# Editing a minibinder against a folate pathway kinase

A phenylalanine on a surface loop, with a leucine and a histidine nearby, marks this site on 2-amino-4-hydroxy-6-hydroxymethyldihydropteridine diphosphokinase from Peptococcaceae. The binder is a helical protein of 87 residues. All structures and outcomes here are computed predictions rather than measurements, and real binding may differ.

Target sequence: MHANSAYLSLGSNLGDKEAYLKKALVYLDEVPEIRVAQKSSLYQTDPVGYTEQDFFLNAVVRVETTLNPDELLKNTQEIENRLGRKRTIHWGPRTMDIDILLFNEEKVSKPDLVIPHAEMLHRRFVLVPLAELDRQILIPGFGQAGKALEDCPDGERVFLVKTAEQW

Starting binder: MGVFDRVMARIRELEAELERRERAVLARHRRSGTEGSPAGRRARAYFRAQKMRLAWKREQYESVYRQSVAEGKSPEEMDEIFARLRR

Predicted starting complex, target first:
């Protein structure tokens, strides 16, 4: 059985953000066809401009899966809904985002699913943790993640808050 | 104006800013006689890479747009698609 390798960006800016990210990993691993194989350190990303928003915690994970891209998306969306639904009931709008960054070396351009993620080359909060996992990851149509990070335009501040082992 | 049009307008603004910055930086290197230096070459490579990033992003959005039109998405569906894509 062939396993696929996919990279997911996780982000939360509401409530107990680390707990949300941890729960997302638990839910991903509970799917029989998905295994969380690697996780990055946990990073803080400060909001740009508007001071009433809370900061984000961000991480990137690699999953191994027998699912195809559409099936993986369905599962990540279900997980987003499970986490947002709980918070919407008691604590305001949900901000748990799970974005598919890469799936093998494939390109997908569908209304509901774009791989590689269209914004990733301009997001330090994606590229920092992605390159942490492996600087040689190929971003289709561009090059390696390490190079993408080195030349990424200056932008939001991204800080390590916990190593991969600490969260 | 729809979300796709706003995204594309922003990309065009960034491309124009990048071209202006490139021209200014390279002109400074010409005036200083440093076009062939390591710093001059790094500046060229930097701007080439930034232009590639914007072109890469533009193509991702345009590709999704073409597919969405081909699938008959309504204006409201198009806004949802592109809002989710850029979140």
């Amino acid at each position: 059985m062939h396993a696929n390798s996919a990279y997911l960006s996780l982000g939360s800016n509401l409530g107990d953000k680390e707990a949300y990210l941890k729960k997302a990993l638990v839910y991903l691993d509970e799917v029989p066809e998905i295994r969380v194989a690697q996780k990055s350190s946990l990073y803080q990303t400060d909001p740009v401009g508007y001071t009433e928003q809370d900061f984000f915690l961000n991480a990137v994970v690699r999953v191994e899966t027998t699912l195809n891209p559409d099936e993986l998306l369905k599962n990540t969306q279900e997980i987003e809904n499970r986490l947002g639904r709980k918070r919407t009931i008691h604590w305001g709008p949900r901000t748990m985002d799970i974005d598919i960054l890469l799936f093998n070396e494939e390109k997908v351009s569908k209304p509901d699913l774009v791989i590689p993620h269209a914004e990733m080359l301009h997001r330090r909060f994606v590229l920092v943790p992605l390159a942490e996992l492996d600087r040689q990851i190929l971003i289709p149509g561009f090059g390696q993640a390490g190079k993408a990070l080195e030349d990424c335009p200056d932008g939001e501040r991204v800080f390590l808050v916990k190593t991969a082992e600490q969260w | 104006m729809g979300v796709f049009d706003r995204v594309m307008a922003r990309i065009r603004e960034l491309e124009a800013e990048l071209e202006r910055r490139e021209r200014a930086v390279l002109a400074r290197h010409r005036r200083s006689g440093t076009e062939g230096s390591p710093a001059g070459r790094r500046a060229r490579a930097y701007f080439r890479a930034q232009k590639m990033r914007l072109a890469w992003k533009r193509e991702q959005y345009e590709s999704v747009y073409r597919q969405s039109v081909a699938e008959g998405k309504s204006p409201e569906e198009m806004d949802e698609i592109f809002a989710r894509l850029r979140r």

Each variant is built on, and compared with, the working design, meaning the best so far. Edited residues always belong to the binder.

## 1. R53S

Q: Binder R53 hydrogen-bonds to the backbone of target L121, A148 and D151, and also lies against H122, F142 and P153. Is it correct that R53S is predicted to outperform the starting design?

A: Incorrect; predicted binding is on par. Serine only grazes target L121, H122 and F142, which suggests that arginine's extensive contacts bring little net benefit.

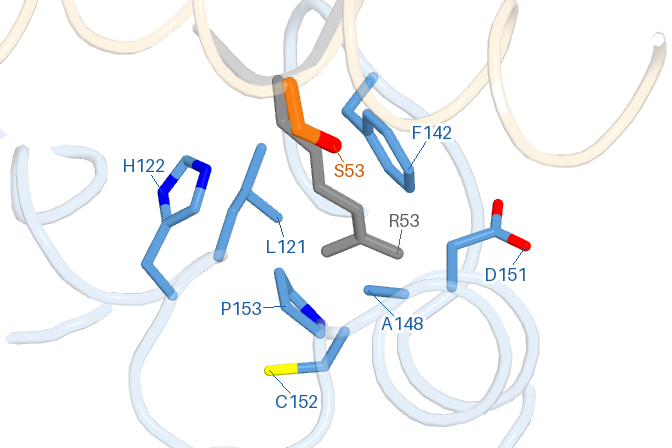
R53S, with the old side chain gray, the new one orange, and target residues including L121, H122 and F142 blue. Throughout, dashed lines are the polar contacts of just the one model drawn; the text counts only contacts that most of the models share.

## 2. R53I+R86N

Q: Binder R53 bonds to the target backbone at L121, A148 and D151, while the backbone of R86 bonds to target R123. True or false: R53I+R86N is predicted to bind less tightly.

A: False; computed binding is roughly equal. Isoleucine covers much of the same patch, including target L121 and F142. N86 keeps the bond to R123, which needs only the binder's backbone.

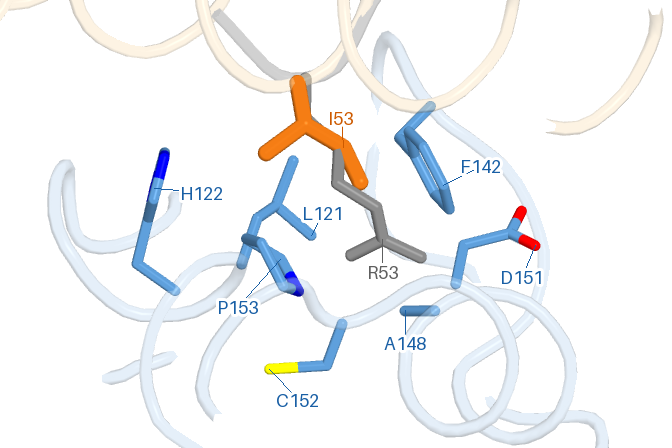
R53I beside target L121, H122, F142 and D151.

## 3. R53E+K57R

Q: Binder R53 contacts target L121 and D151, while K57 forms a salt bridge with target E119 and rests on H122. Is R53E+K57R likely to make the binder stickier?

A: No, it is predicted to be less sticky. E53 touches only target L121 and H122, and R57 bonds to H122 but drops the salt bridge. Binder W56 also loses target P140, G141 and F142. These losses, or an acid near target D151, may be responsible.

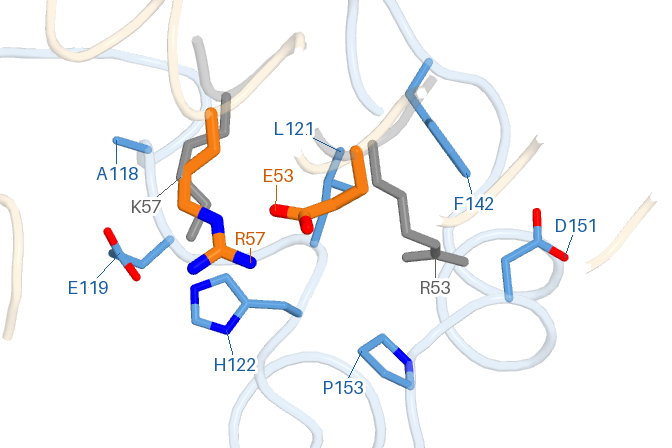
R53E+K57R beside target E119, L121, H122 and D151.

## 4. R87E

Q: The binder's last residue, R87, forms salt bridges with target E80, D97 and D99. Is predicted binding impaired by R87E?

A: Not at all; it is enhanced in the model, and this becomes the working design. E87 pairs with target R85 and R94 and keeps a backbone bond to R123. This region offers both charges, and the basic partners appear to suit this design better.

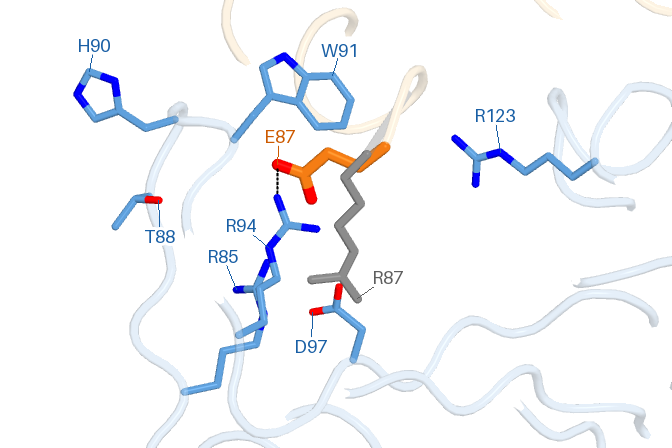
R87E among target R85, R94, D97 and R123.

## 5. R53W+E87R

Q: Binder R53 bonds to the target backbone at L121, A148 and D151, and E87 pairs with target R85 and R94. Is it correct that R53W+E87R is expected to outperform the working design?

A: Incorrect; it is predicted to underperform. W53 lies against target L121, H122 and F142 without those backbone bonds, and R87 returns to the target's acids. Undoing the previous gain could explain the decline, so tryptophan's effect is uncertain.

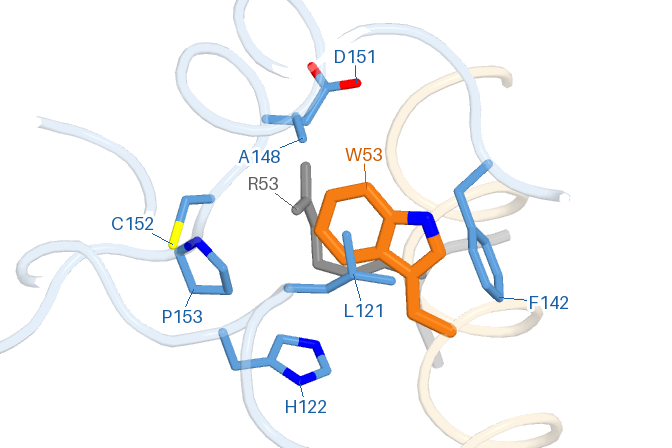
R53W beside target L121, H122, F142 and A148.

## 6. A49T+W56F

Q: Binder A49 touches target D151. W56 sits among target P116, A118, L121, I139, G141 and F142, bonding to the P140 backbone. True or false: A49T+W56F is predicted to bind less tightly.

A: False; it is predicted to bind more tightly, and both edits carry forward. T49 reaches target F142 and K147, while F56 fills nearly the same pocket without the hydrogen bond. A purely nonpolar ring may suit this greasy lining, though either edit could supply the gain.

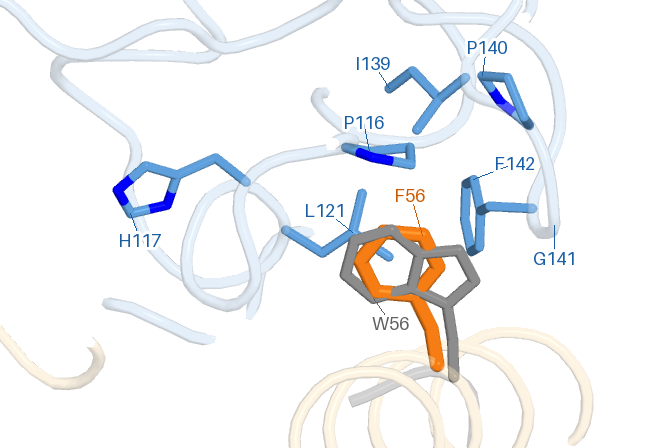
W56F among target P116, L121, I139 and F142.

## 7. K57G+Q60L+S63N+L85F

Q: Binder K57 pairs with target E119, Q60 bonds to the target's P116 backbone, S63 bonds to target S109, and L85 touches target V114 and A118. Is K57G+Q60L+S63N+L85F likely to make the binder stickier?

A: No, it is predicted to be far less sticky. L60 and F85 both meet target V114 and A118, but G57 has no stable partner and N63 only brushes S109. Lost polar links probably matter, and glycine may also loosen the helix.

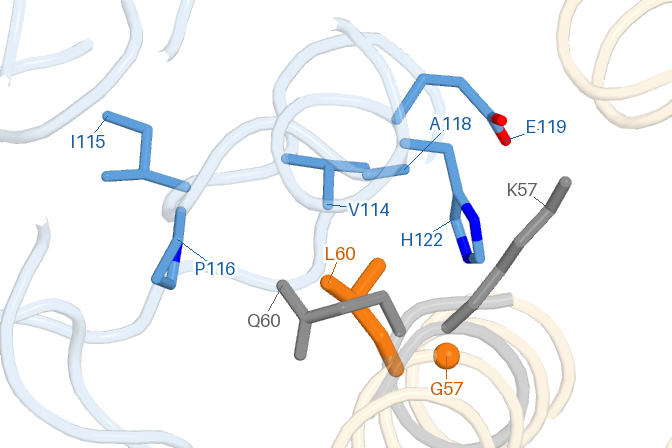
Q60L and K57G beside target V114, P116, A118 and E119.

## 8. R53H+K57Q+V64L+L85M

Q: Binder R53 bonds to the backbone of target L121 and A148, K57 pairs with target E119, and V64 and L85 rest on target V114. Is predicted binding impaired by R53H+K57Q+V64L+L85M?

A: Yes, modelled binding is severely impaired. H53 still bonds to target L121, Q57 bonds to target E119 and H122, L64 adds target D112 and L113, and M85 adds target H117. However, the salt bridge is gone, and binder K73 and I81 leave target P111. The missing charge, or displacement by the larger L64, may outweigh the new contacts.

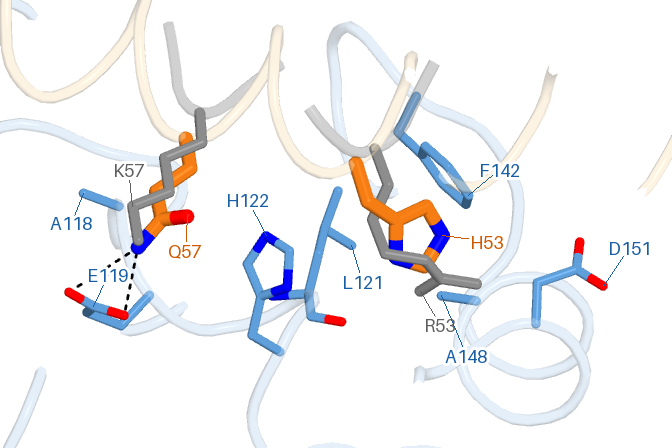
R53H and K57Q beside target E119, L121, H122 and F142.

## 9. L54W+Q67K

Q: Binder L54 just brushes target H122, and Q67 rests on target S109. Is it correct that L54W+Q67K is predicted to outperform the working design?

A: Incorrect; it is predicted to underperform by a wide margin. The binder cannot be placed reliably on the target, so there are no new contacts to explain the result.

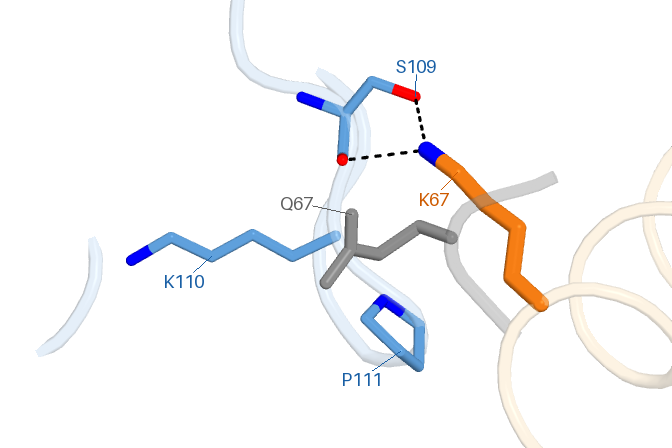
Q67K beside target S109, K110 and P111.

## 10. R53Y+Q67L+I81P+E87Y

Q: Binder R53 contacts target L121, A148 and P153, Q67 touches target S109, I81 touches target P111, and E87 pairs with the target's R85, R87 and R94. True or false: R53Y+Q67L+I81P+E87Y is expected to bind less tightly.

A: True, predicted binding is much weaker, and no dependable arrangement emerges. Proline may disrupt the binder's third helix, and tyrosine cannot replace the terminal salt bridges, but neither cause is isolated.

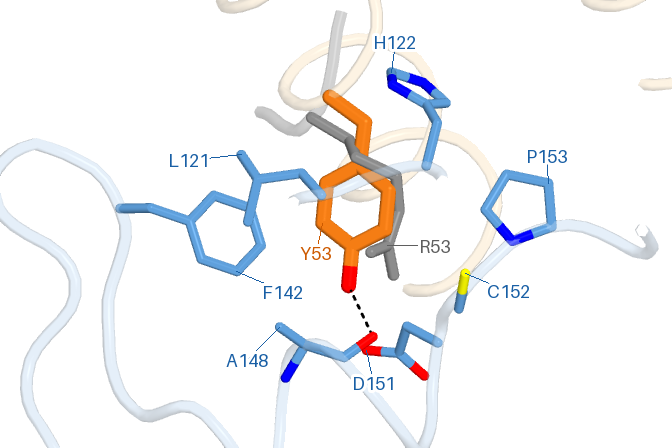
R53Y beside target L121, H122, F142 and D151.

## 11. M52Q+R53M

Q: Binder M52 leans on target F142, and R53 bonds to the backbone of target L121 and A148. Is M52Q+R53M likely to make the binder stickier?

A: No, predicted binding is about unchanged, and the working design stays. Q52 adds a bond to the target's F142 backbone, while M53 nestles against target L121, F142, A148 and D151. These contacts may simply offset the ones arginine gives up.

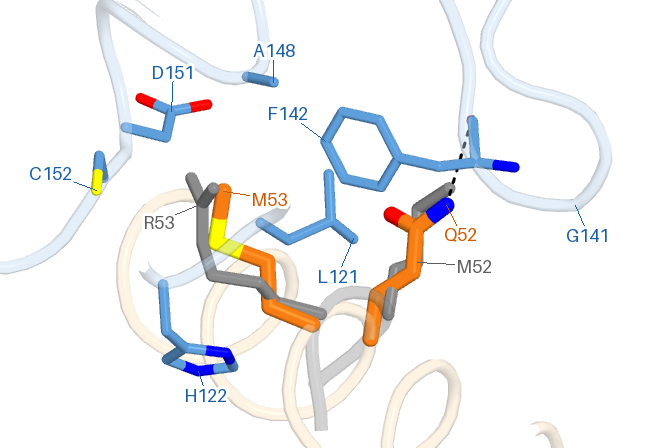
M52Q+R53M beside target L121, F142, A148 and D151.

## 12. K57E+I81V

Q: Binder K57 pairs with target E119 and touches H122, while I81 rests on target P111. Is predicted binding impaired by K57E+I81V?

A: Yes, it is impaired in the model. V81 keeps the contact with target P111, but E57 puts a negative charge beside target E119, and binder F56 loses target F142. Replacing attraction with repulsion is the likeliest cause.

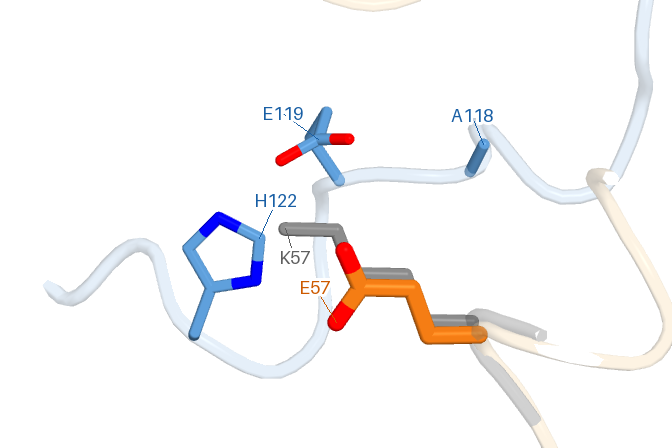
K57E beside target A118, E119 and H122.

## 13. Q50A+M52E+R53S+E87R

Q: Binder Q50 bonds to the target's D151 backbone, M52 touches target F142, R53 bonds to target L121 and A148, and E87 pairs with the target's arginines. Is it correct that Q50A+M52E+R53S+E87R is expected to outperform the working design?

A: Incorrect; it is predicted to underperform. A50 makes no lasting contact, E52 only skims target F142, and S53 retains just target L121. R87 rejoins target E80, D97 and D99. Thinning several neighbouring contacts together may cost more than R53S does alone.

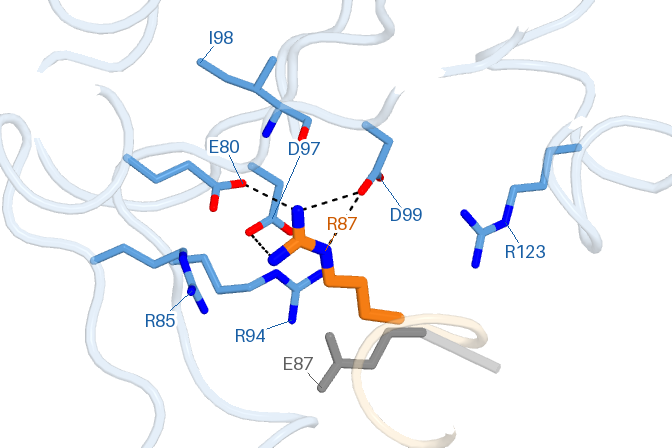
E87R among target E80, R85, D97 and D99.

## 14. Q50N+R53M+L85M+E87R

Q: Binder Q50 bonds to target D151, R53 bonds to target L121 and A148, L85 touches target V114 and A118, and E87 pairs with the target's arginines. True or false: Q50N+R53M+L85M+E87R is predicted to bind less tightly.

A: False; computed binding is tighter, and this becomes the working design. N50 keeps the bond to the target's D151 backbone, and M53 fits against target L121, F142, A148 and D151. M85 touches target V114, R87 pairs with the target's acids, and binder T49 gains a hydrogen bond to target D151. A better fit around D151 may help, but no single edit can be credited.

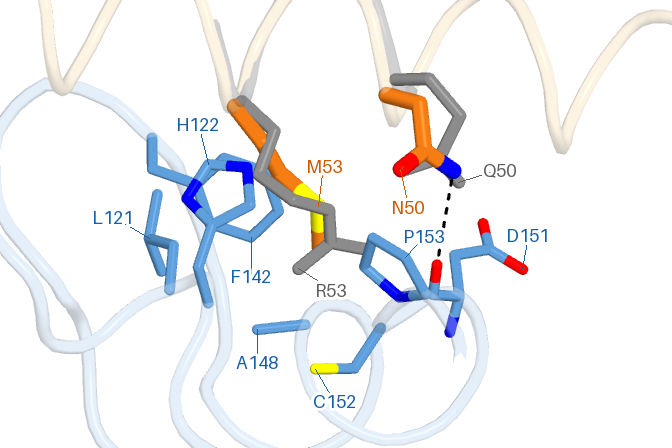
R53M and Q50N beside target L121, F142, A148 and D151.

## 15. T49K+Q60I

Q: Binder T49 bonds to target D151 and touches F142 and K147. Q60 bonds to the target's P116 backbone and touches V114 and A118. Is T49K+Q60I likely to make the binder stickier?

A: No, it is expected to be less sticky. K49 gains a salt bridge with target D151 but approaches the positive K147, and I60 keeps only target A118. Binder N50 and S63 also lose their hydrogen bonds to the target. The new bridge apparently cannot repay these costs.

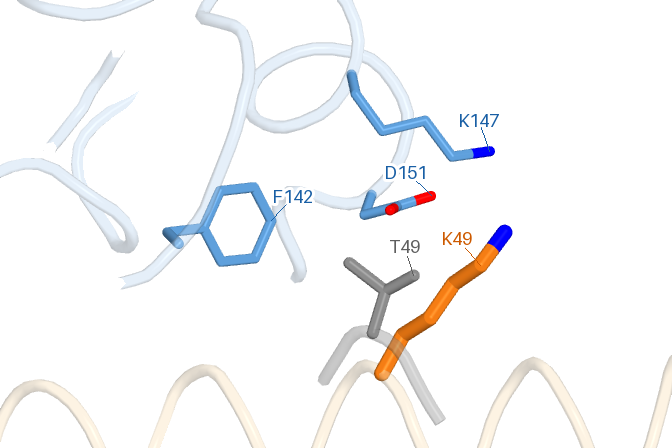
T49K beside target F142, K147 and D151.

## 16. F56V+S68R

Q: Binder F56 sits among target P116, L121, I139, G141 and F142, while S68 hardly reaches target P111. Is predicted binding impaired by F56V+S68R?

A: Yes, it is greatly impaired in the prediction, which gives no trustworthy placement. Valine may be too small for the pocket, or arginine may crowd target P111.

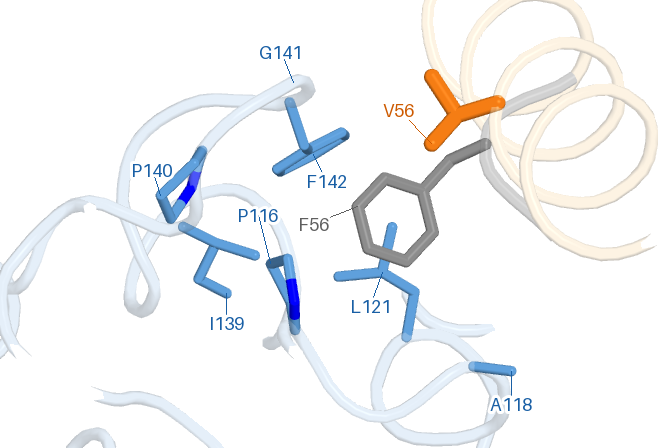
F56V, laid onto the earlier design's pose, among target P116, L121, I139 and F142.

## 17. Y46E+K57R+S63R+R87E

Q: Binder Y46 touches target D151, K57 pairs with target E119, S63 bonds to target S109, and R87 pairs with target E80, D97 and D99. Is it correct that Y46E+K57R+S63R+R87E is predicted to outperform the working design?

A: Incorrect; it is predicted to fall far short, and the binder's position is uncertain. An acid near target D151, or added bulk at binder positions 57 and 63, could contribute, but no contacts confirm this.

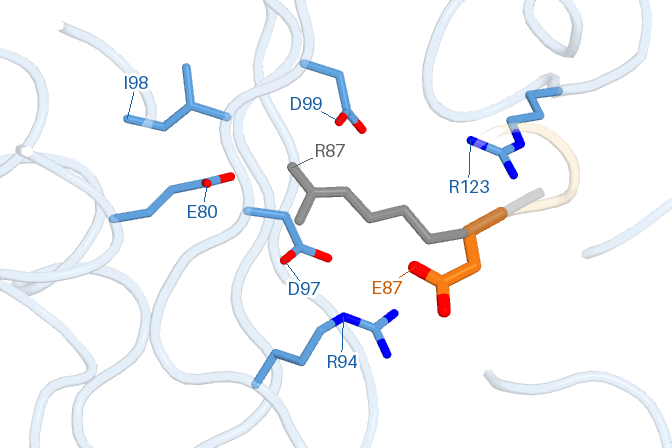
R87E, laid onto the earlier design's pose, near target E80, R94, D97 and D99.

## What this target wants from a binder

The best design is variant 14, which differs from the start by A49T+Q50N+R53M+W56F+L85M. It is predicted to bind far better than the starting design, with a confidently modelled interface.

Final binder: MGVFDRVMARIRELEAELERRERAVLARHRRSGTEGSPAGRRARAYFRTNKMMLAFKREQYESVYRQSVAEGKSPEEMDEIFARMRR

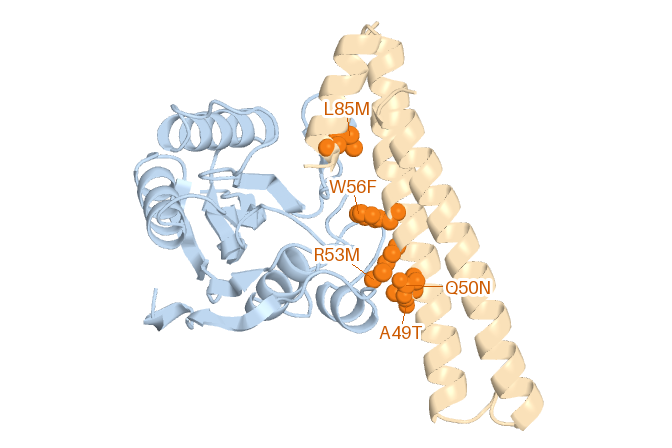
The final complex, with the target pale blue, the binder pale orange, and side chains that differ from the start as orange spheres.

The predictions favor an interface carried by the binder's second helix. At its centre they favor an aromatic residue at position 56, phenylalanine in the best design, set among target P116, L121, I139 and F142. Beside it they favor lysine at 57, paired with target E119. Every variant replacing that lysine fares worse, even with arginine, although each carries other edits too.

Around this core, the predictions favor neutral hydrogen-bonding side chains on the binder: T49 and N50 toward target D151, Q60 toward the target's P116 backbone, and S63 toward target S109. Binder position 53 is more tolerant than its contacts suggest, with methionine in the best design and serine alone causing no clear loss. Binder V64, I81 and M85 supply nonpolar contact with target V114 and P111. At binder position 87 either charge finds partners: glutamate wins as a lone edit, yet the best combination has arginine.

The predictions argue against an acid facing target E119, a small residue in the aromatic pocket, nonpolar replacements for binder Q60, and glycine or proline within the contacting helices. Each of these cautions is inferred from variants with several edits.